# Substitutions in a minibinder against a phage integrase N-terminal domain

The target was the N-terminal SAM-like domain of a phage integrase from Eubacteriales.

Target sequence: MYLEDLYSEFLEYMKSEKDASKLTIEAYKRDFNISLDFLAINKIEPNLSNMRTPIIRKYIYYMNSVKKYTSTTLCRRINSLRSFFKFVLSQEYIDKNPMNPITTP

Starting binder sequence: SIAEVLSNMSEYNDGVTEEDKKKVEELEKKYGVDKLAEEISKKSGFKEKTLKLWLKWLFTYLVKKLKNDGDKKLDELAKKYVKEFAEFMLQPN

The predicted pose of the binder on its target:
Amino acid sequence: MYLEDLYSEFLEYMKSEKDASKLTIEAYKRDFNISLDFLAINKIEPNLSNMRTPIIRKYIYYMNSVKKYTSTTLCRRINSLRSFFKFVLSQEYIDKNPMNPITTP
Amino acid sequence: SIAEVLSNMSEYNDGVTEEDKKKVEELEKKYGVDKLAEEISKKSGFKEKTLKLWLKWLFTYLVKKLKNDGDKKLDELAKKYVKEFAEFMLQPN
């Protein structure tokens, strides 16, 4: 199950069920695209089964230490990722939320 | 480097127009992405769909970045980075 397909479902969910603004949808899409960059450079196929906690920790490290995003930007992007996995869990695509062990500073 | 390009593709993937998508499709046809993805897949074990996705992102980056530089420059760098992409994917981890 490819992340791009799931993320398209998530964005439709945000539009229709949560009445998310166009600006929120565009921001979430940008956040997703950065995760795709991370997966590509590390040669990690962008499927749901690869999105486990250790890989997500590496992604957060990448945003913080390689891309050097501000604390505010980093927190917002972590939170959009939490929203995505909450949706994925609610659709029963996964049994366990890989974000659970991850704290936001 | 190709690694630097891959890590920055998201900076150029905002506001992709229909004209941009058409140029990406033209590059995909010109460089035979379907056959190239098949060949890399056989040697590396990556799924063809994944390789096509990454090549689409690479071309989107180039089309957006080189919007004002003309088609000759775009084609020149597309040829270069397609080769570098293939080499990168075939490197051992």

Every structure and binding outcome described here was predicted by computation rather than measured.

## 1. N13→R

In this binder, N13→R boosted predicted binding. The original loop asparagine only grazed the target's N33, whereas arginine lay against it and formed a hydrogen bond, probably because the longer side chain could reach the amide. This mutant became the baseline, the best design so far and the one on which further substitutions were made.

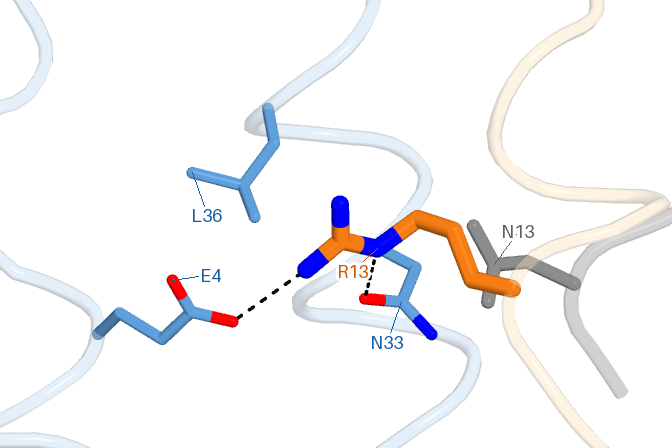
N13→R near target E4, N33 and L36, with the old side chain in gray, the new one in orange and target residues in blue. These views use one predicted model apiece and draw its polar contacts as dashes; only those that persist from model to model count as bonds in the text.

## 2. F46→D

With F46→D, the modelled interaction was essentially undisturbed. The loop phenylalanine had rested against target K43 and E45, while aspartate hardly reached E45. Binder K47 exchanged a backbone hydrogen bond to target E45 for a bond to the backbone of target K43, and binder A3 and S7 met target I41 and Y62, respectively. These gains may have offset the losses. The baseline was kept.

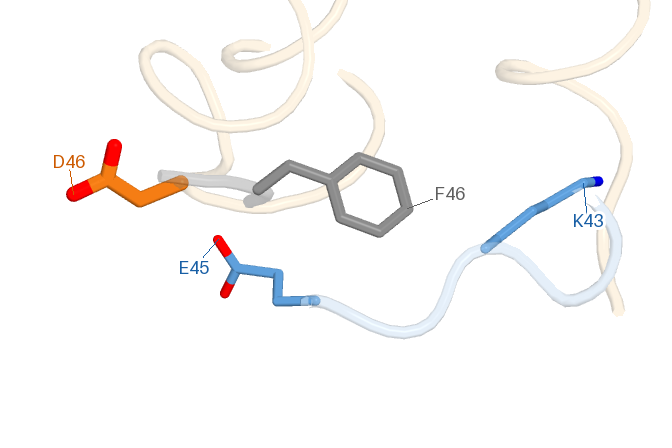
F46→D beside target K43 and E45.

## 3. S7→I/R13→Y/W54→Y

In terms of predicted binding, S7→I/R13→Y/W54→Y was a step backward from the baseline. In binder helix 4, W54 had covered target A40, K43, I44 and E45, but the smaller tyrosine retained only A40. Binder Y13 touched target N33 without arginine's hydrogen bond, while I7 in helix 1 added contacts with target Y62 and K67. The losses at 54 and 13 were both plausible causes, and the mutant was dropped.

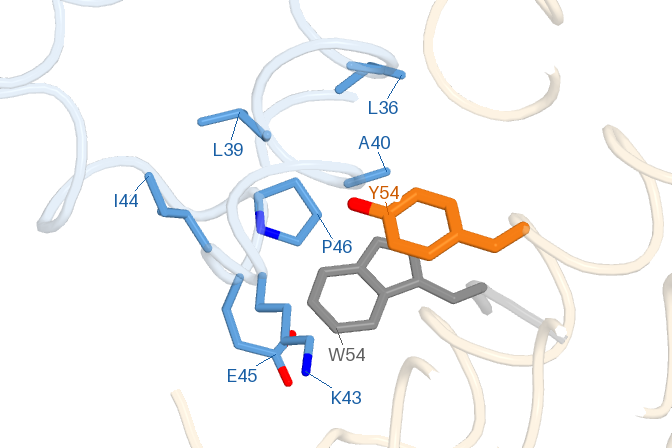
W54→Y among target A40, K43, I44, E45 and their neighbours.

## 4. K47→N/F88→V/M89→E

Carrying K47→N/F88→V/M89→E, the binder formed a far weaker predicted interaction than the baseline did. At loop position 47, asparagine kept the backbone hydrogen bond to target E45 but lost lysine's packing against it. In helix 5, V88 made no stable contact where F88 had held target K43, and E89 merely brushed that lysine. Lost packing and a more negative charge near target E45 may both have mattered. None of the substitutions was retained.

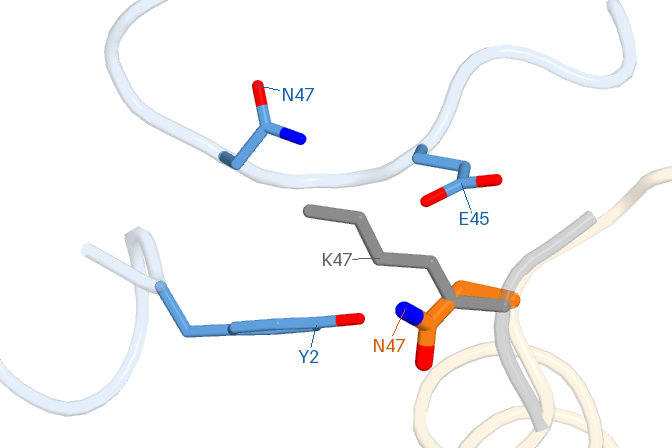
Binder K47→N with the target's Y2, E45 and N47.

## 5. L6→Y/R13→E/F88→L

In this binder, L6→Y/R13→E/F88→L sharply reduced predicted binding. The mutant could not be placed reliably on the target, so its contacts offered no explanation. In the baseline, L6 in helix 1 had lightly touched target D37, A40 and I41, while binder R13 and F88 had engaged target N33 and K43. No single substitution could be blamed, and the baseline stood.

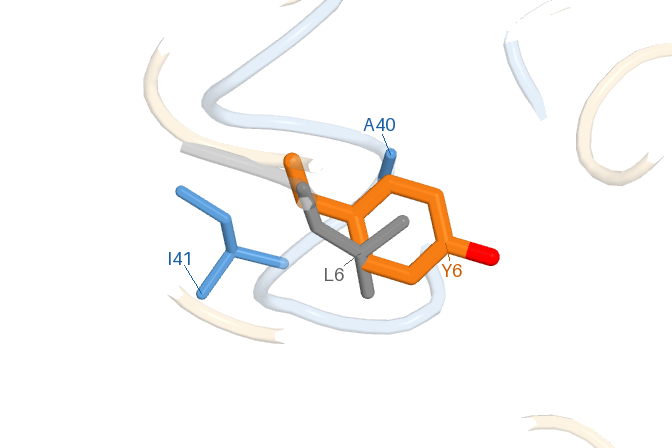
L6→Y near target A40 and I41, with the mutant overlaid on the baseline's pose.

## 6. L6→I/L53→I/M89→R

Due to L6→I/L53→I/M89→R, the computed interaction was severely undermined. The contacts did not account for this well. Binder I6 settled against target A40 and I41, I53 in helix 4 preserved the contact with target Y2, and R89 gained a hydrogen bond to the backbone of target A40. The only evident loss was between binder W54 and target E45. The mutant was discarded despite its new contacts.

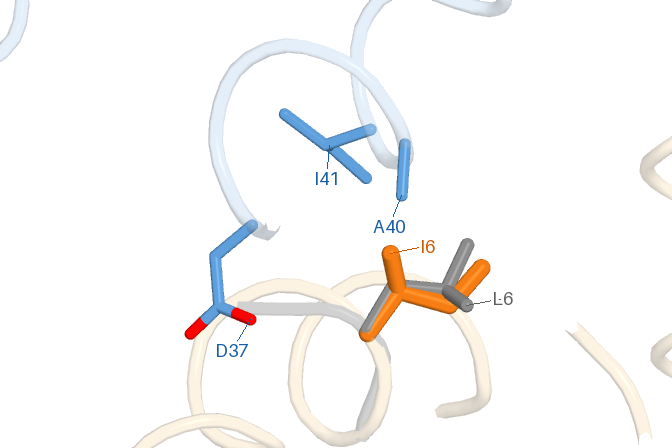
L6→I beside target D37, A40 and I41.

## 7. W57→R

For predicted binding, W57→R was an improvement over the baseline. The tryptophan in helix 4 had leaned on target L36. Arginine kept that contact, hydrogen-bonded to both the side chain and backbone of target N33, and formed a salt bridge with target D37. Its aliphatic stem and charged tip appeared to suit a patch where a leucine adjoins polar and acidic residues. The new baseline carried N13→R/W57→R.

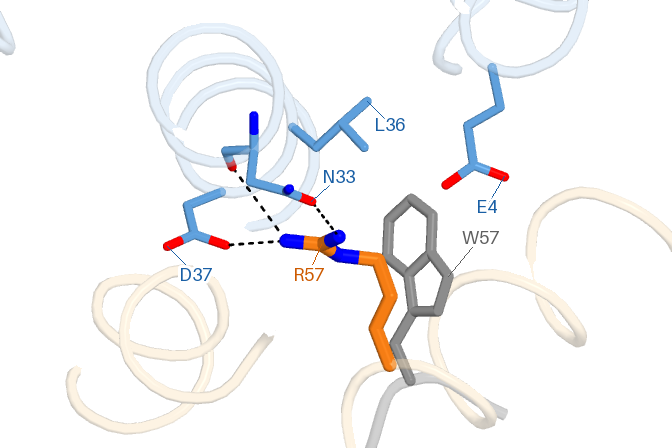
W57→R with target E4, N33, L36 and D37.

## 8. S7→N/R13→V/D14→E

Carrying S7→N/R13→V/D14→E, the binder roughly matched the baseline in predicted binding. Binder N7 added a contact with target I41 and a hydrogen bond to target Y62, and the longer E14 reached from its loop to form a salt bridge with target R30. Binder N8, however, lost its hydrogen bond to target K67. By now R13 only rested against target N33, which valine also did. The substitutions were not adopted.

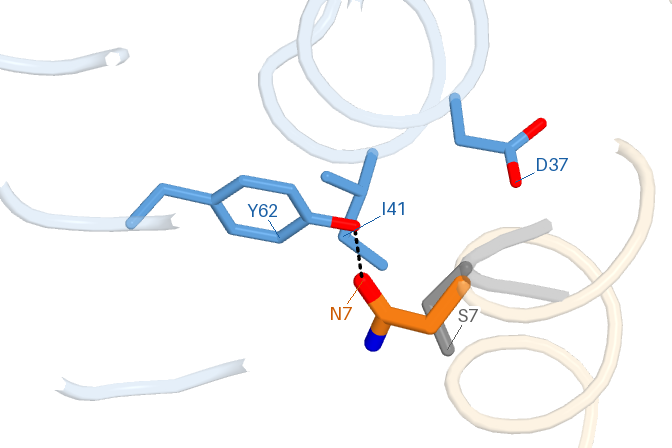
S7→N near target D37, I41 and Y62.

## 9. D14→N/W54→N/N93→M

In this background, D14→N/W54→N/N93→M reduced modelled binding. Asparagine at 54 scarcely reached target A40, where tryptophan had spanned A40, K43 and I44, and binder R57 lost a hydrogen bond to target N33. Binder N14 remained peripheral, while the terminal M93 added target N42 to its contact with K43. Together with mutant 3, this suggested that position 54 needed its large ring, although neither mutant isolated it. The baseline was unchanged.

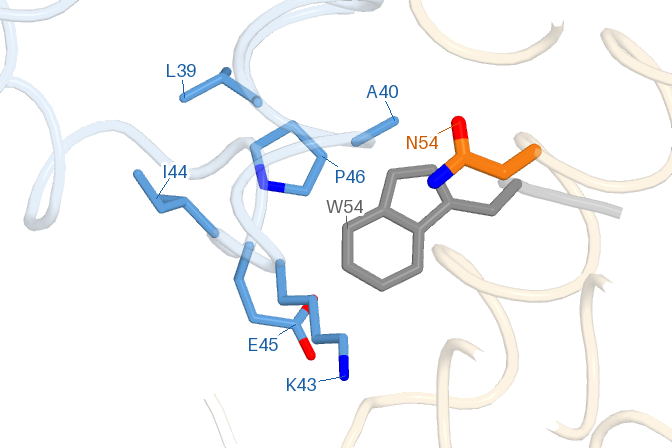
W54→N among target A40, K43, I44 and nearby residues.

## 10. A3→K/R13→M/K49→R

Due to A3→K/R13→M/K49→R, the predicted interaction was reinforced. In helix 4, R49 kept lysine's contact with target Y2 and added salt bridges to target E4 and D5. Binder position 3 still only skimmed target I41, and M13 lay against target N33 as arginine had. Elsewhere, binder S7 gained hydrogen bonds to target Y62.

Arginine's broad guanidinium group can engage neighbouring carboxylates, which offered a plausible explanation, but K49→R was never tested alone. All three substitutions entered the baseline.

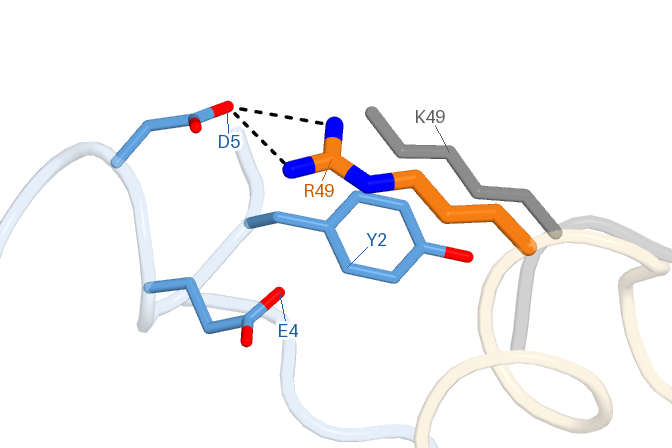
K49→R with target Y2, E4 and D5.

## 11. F46→H

In terms of computed binding, F46→H was neither a gain nor a loss. Histidine stayed against target K43 and replaced phenylalanine's packing against target E45 with a hydrogen bond, while binder M89 also met K43. Trading a nonpolar contact for a polar one seemed an even exchange beside these charged residues. F46 was retained.

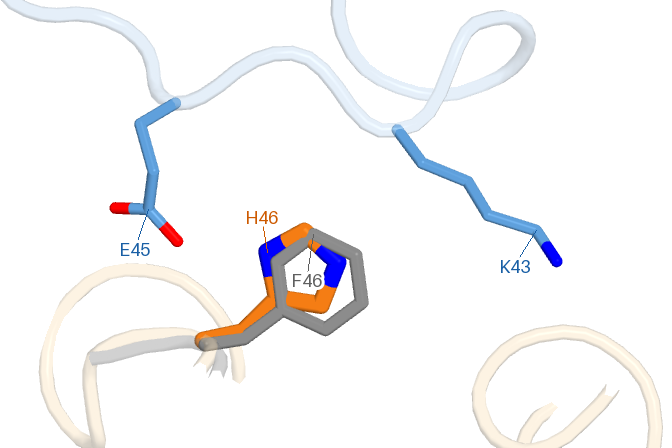
F46→H beside target K43 and E45.

## 12. S10→N

Carrying S10→N, the binder was expected to hold the target about as well as the baseline did. In helix 1, asparagine reproduced serine's contacts with target N33 and I34 and its hydrogen bonds to target D37, and added packing against D37. Binder S7 lost its backbone bond to target Y62 but touched target I41. Either small polar residue appeared able to serve here, and S10 stayed.

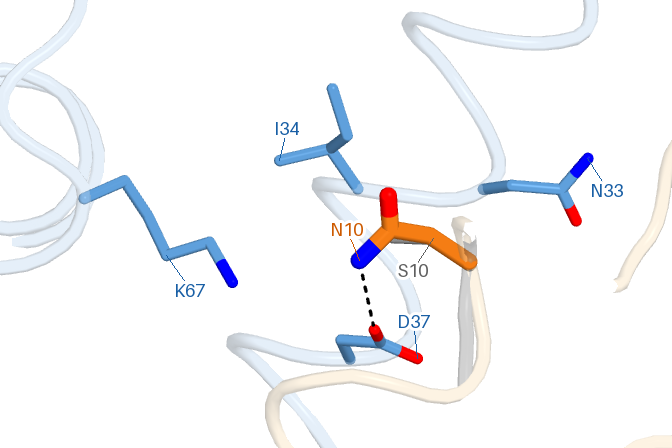
S10→N with target N33, I34, D37 and K67.

## 13. Q91→E

In this binder, Q91→E did not appreciably alter predicted binding. Both residues, in the C-terminal loop, made a backbone hydrogen bond with target K43. The added negative charge produced no salt bridge with that lysine, which may explain why it brought no benefit. The substitution was not carried forward.

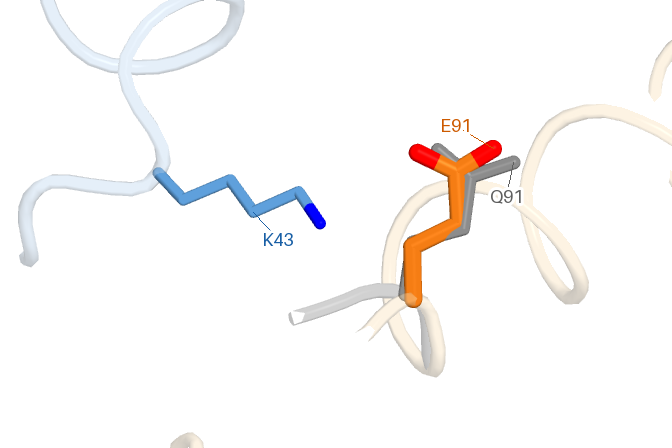
Q91→E next to target K43.

## 14. E11→K/R57→L/F88→L

With E11→K/R57→L/F88→L, the computed strength of the interaction was about the same. In helix 1, K11 turned a salt bridge with target K67 into a pairing of like charges. Binder L57 kept target L36 but gave up the polar bonds to N33 and D37, and binder L88 retained only the backbone bond to target K43.

New packing by binder S7 and M89 seemed modest compensation, so the contacts left the result largely unexplained. It suggested that the polar bonds of E11 and R57 were dispensable in this combination. The baseline was kept.

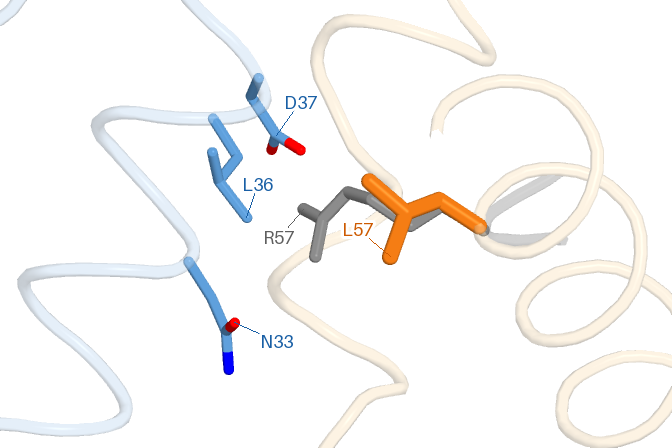
R57→L beside target N33, L36 and D37.

## 15. S7→W/K47→L/R57→Y

For modelled binding, S7→W/K47→L/R57→Y was a large step backward from the baseline. No dependable bound arrangement emerged, so the new contacts were unknown. Previously, binder S7 had bonded to target Y62 and K67, binder K47 to target E45, and binder R57 to target N33 and D37. Crowding by tryptophan or removal of the lysine might have contributed, but the effects could not be separated. The mutant was set aside.

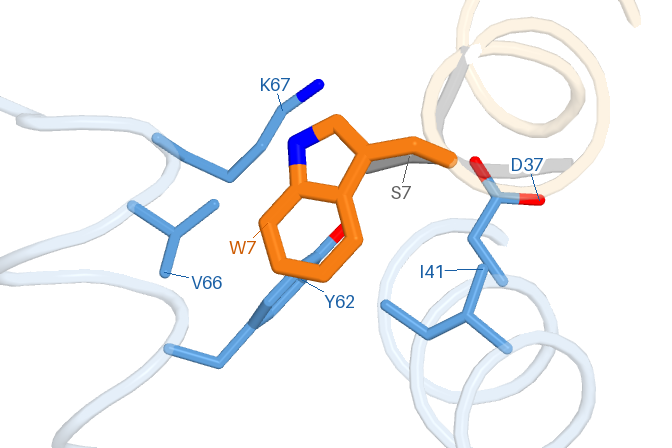
S7→W near target I41, Y62 and K67, with the mutant superimposed on the baseline's pose.

## 16. K3→Y

Carrying K3→Y, the binder formed a predicted interaction on a par with the baseline's. Near the start of helix 1, tyrosine rested against target I41, which lysine had only grazed. The extra nonpolar contact was perhaps too peripheral to matter, and K3 remained.

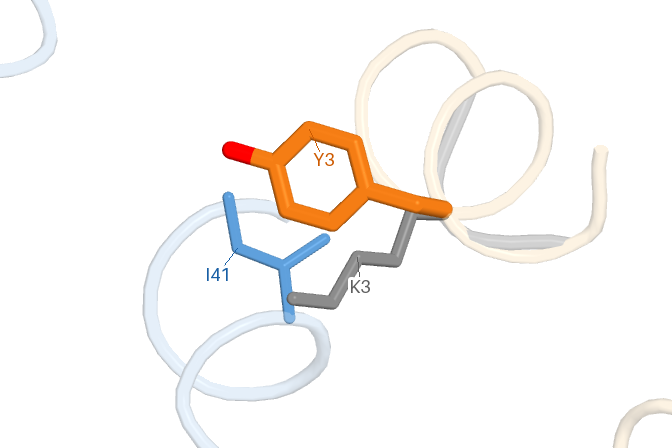
K3→Y next to target I41.

## 17. F46→I

In this background, F46→I left computed binding much as it was. Isoleucine kept the contact with target E45 but not with target K43, which binder M89 now lay against. With aspartate and histidine also tolerated, this loop position appeared to have little side-chain preference. The baseline kept F46.

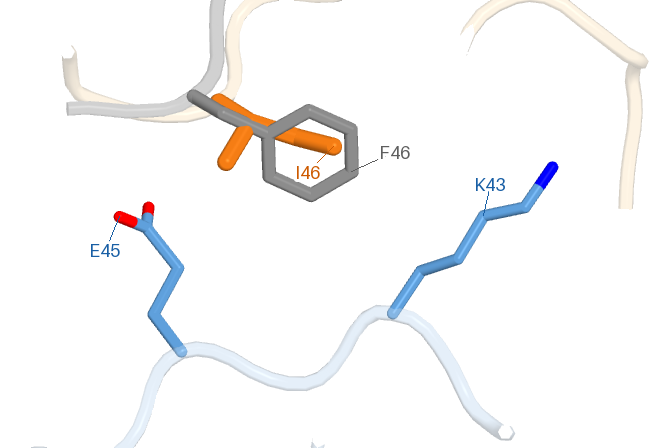
F46→I beside target K43 and E45.

## 18. F88→Y

After F88→Y, the predicted interaction was neither reinforced nor undermined. Tyrosine preserved phenylalanine's contacts with target I41 and K43 and added a hydrogen bond to the backbone of I41, which binder L6 also contacted. The new bond may only have repaid the cost of taking a hydroxyl out of water. The substitution was not adopted.

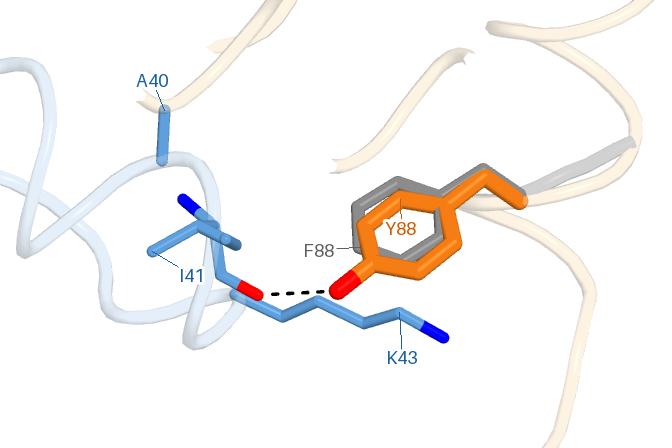
F88→Y with target A40, I41 and K43.

## The final design and what the predictions favored

The best design was mutant 10, which carried A3→K/N13→M/K49→R/W57→R relative to the start. It was predicted to bind far better than the starting binder, and its interface was modelled with confidence.

Final binder sequence: SIKEVLSNMSEYMDGVTEEDKKKVEELEKKYGVDKLAEEISKKSGFKERTLKLWLKRLFTYLVKKLKNDGDKKLDELAKKYVKEFAEFMLQPN

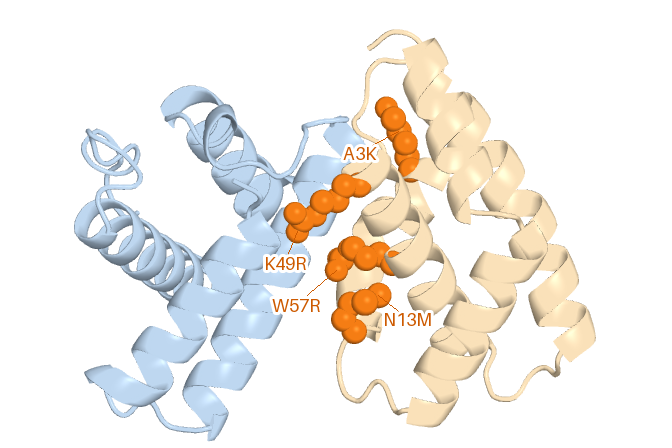
The final complex, with the target in pale blue, the binder in pale orange and side chains that differ from the start as orange spheres.

In binder helix 4, the predictions favored arginine at 49 facing target E4 and D5, tryptophan at 54 across target A40, K43 and I44, and arginine at 57 beside target N33, L36 and D37. Only R57 was shown to help on its own, and leucine was later tolerated there in combination. Binder T50, never varied, hydrogen-bonded to target Y2 and E45.

In helix 1, the models accepted small polar residues at 7 and 10, bonding to target Y62, K67 and D37. At position 13, arginine improved on asparagine, though later a residue that simply lay against target N33, such as methionine, seemed sufficient. The favored designs also kept binder K47 against target E45 and an aromatic residue at 88 against target K43, although leucine at 88 was tolerated in one combination. Positions 3, 46 and 91 were permissive.

The predictions argued against shrinking W54. They also disfavored every combination that altered binder L6, K47 or M89, though none of these positions was tested alone. Extra hydrogen bonds or packing often brought no predicted gain, so a new contact was not in itself a reason to keep a substitution.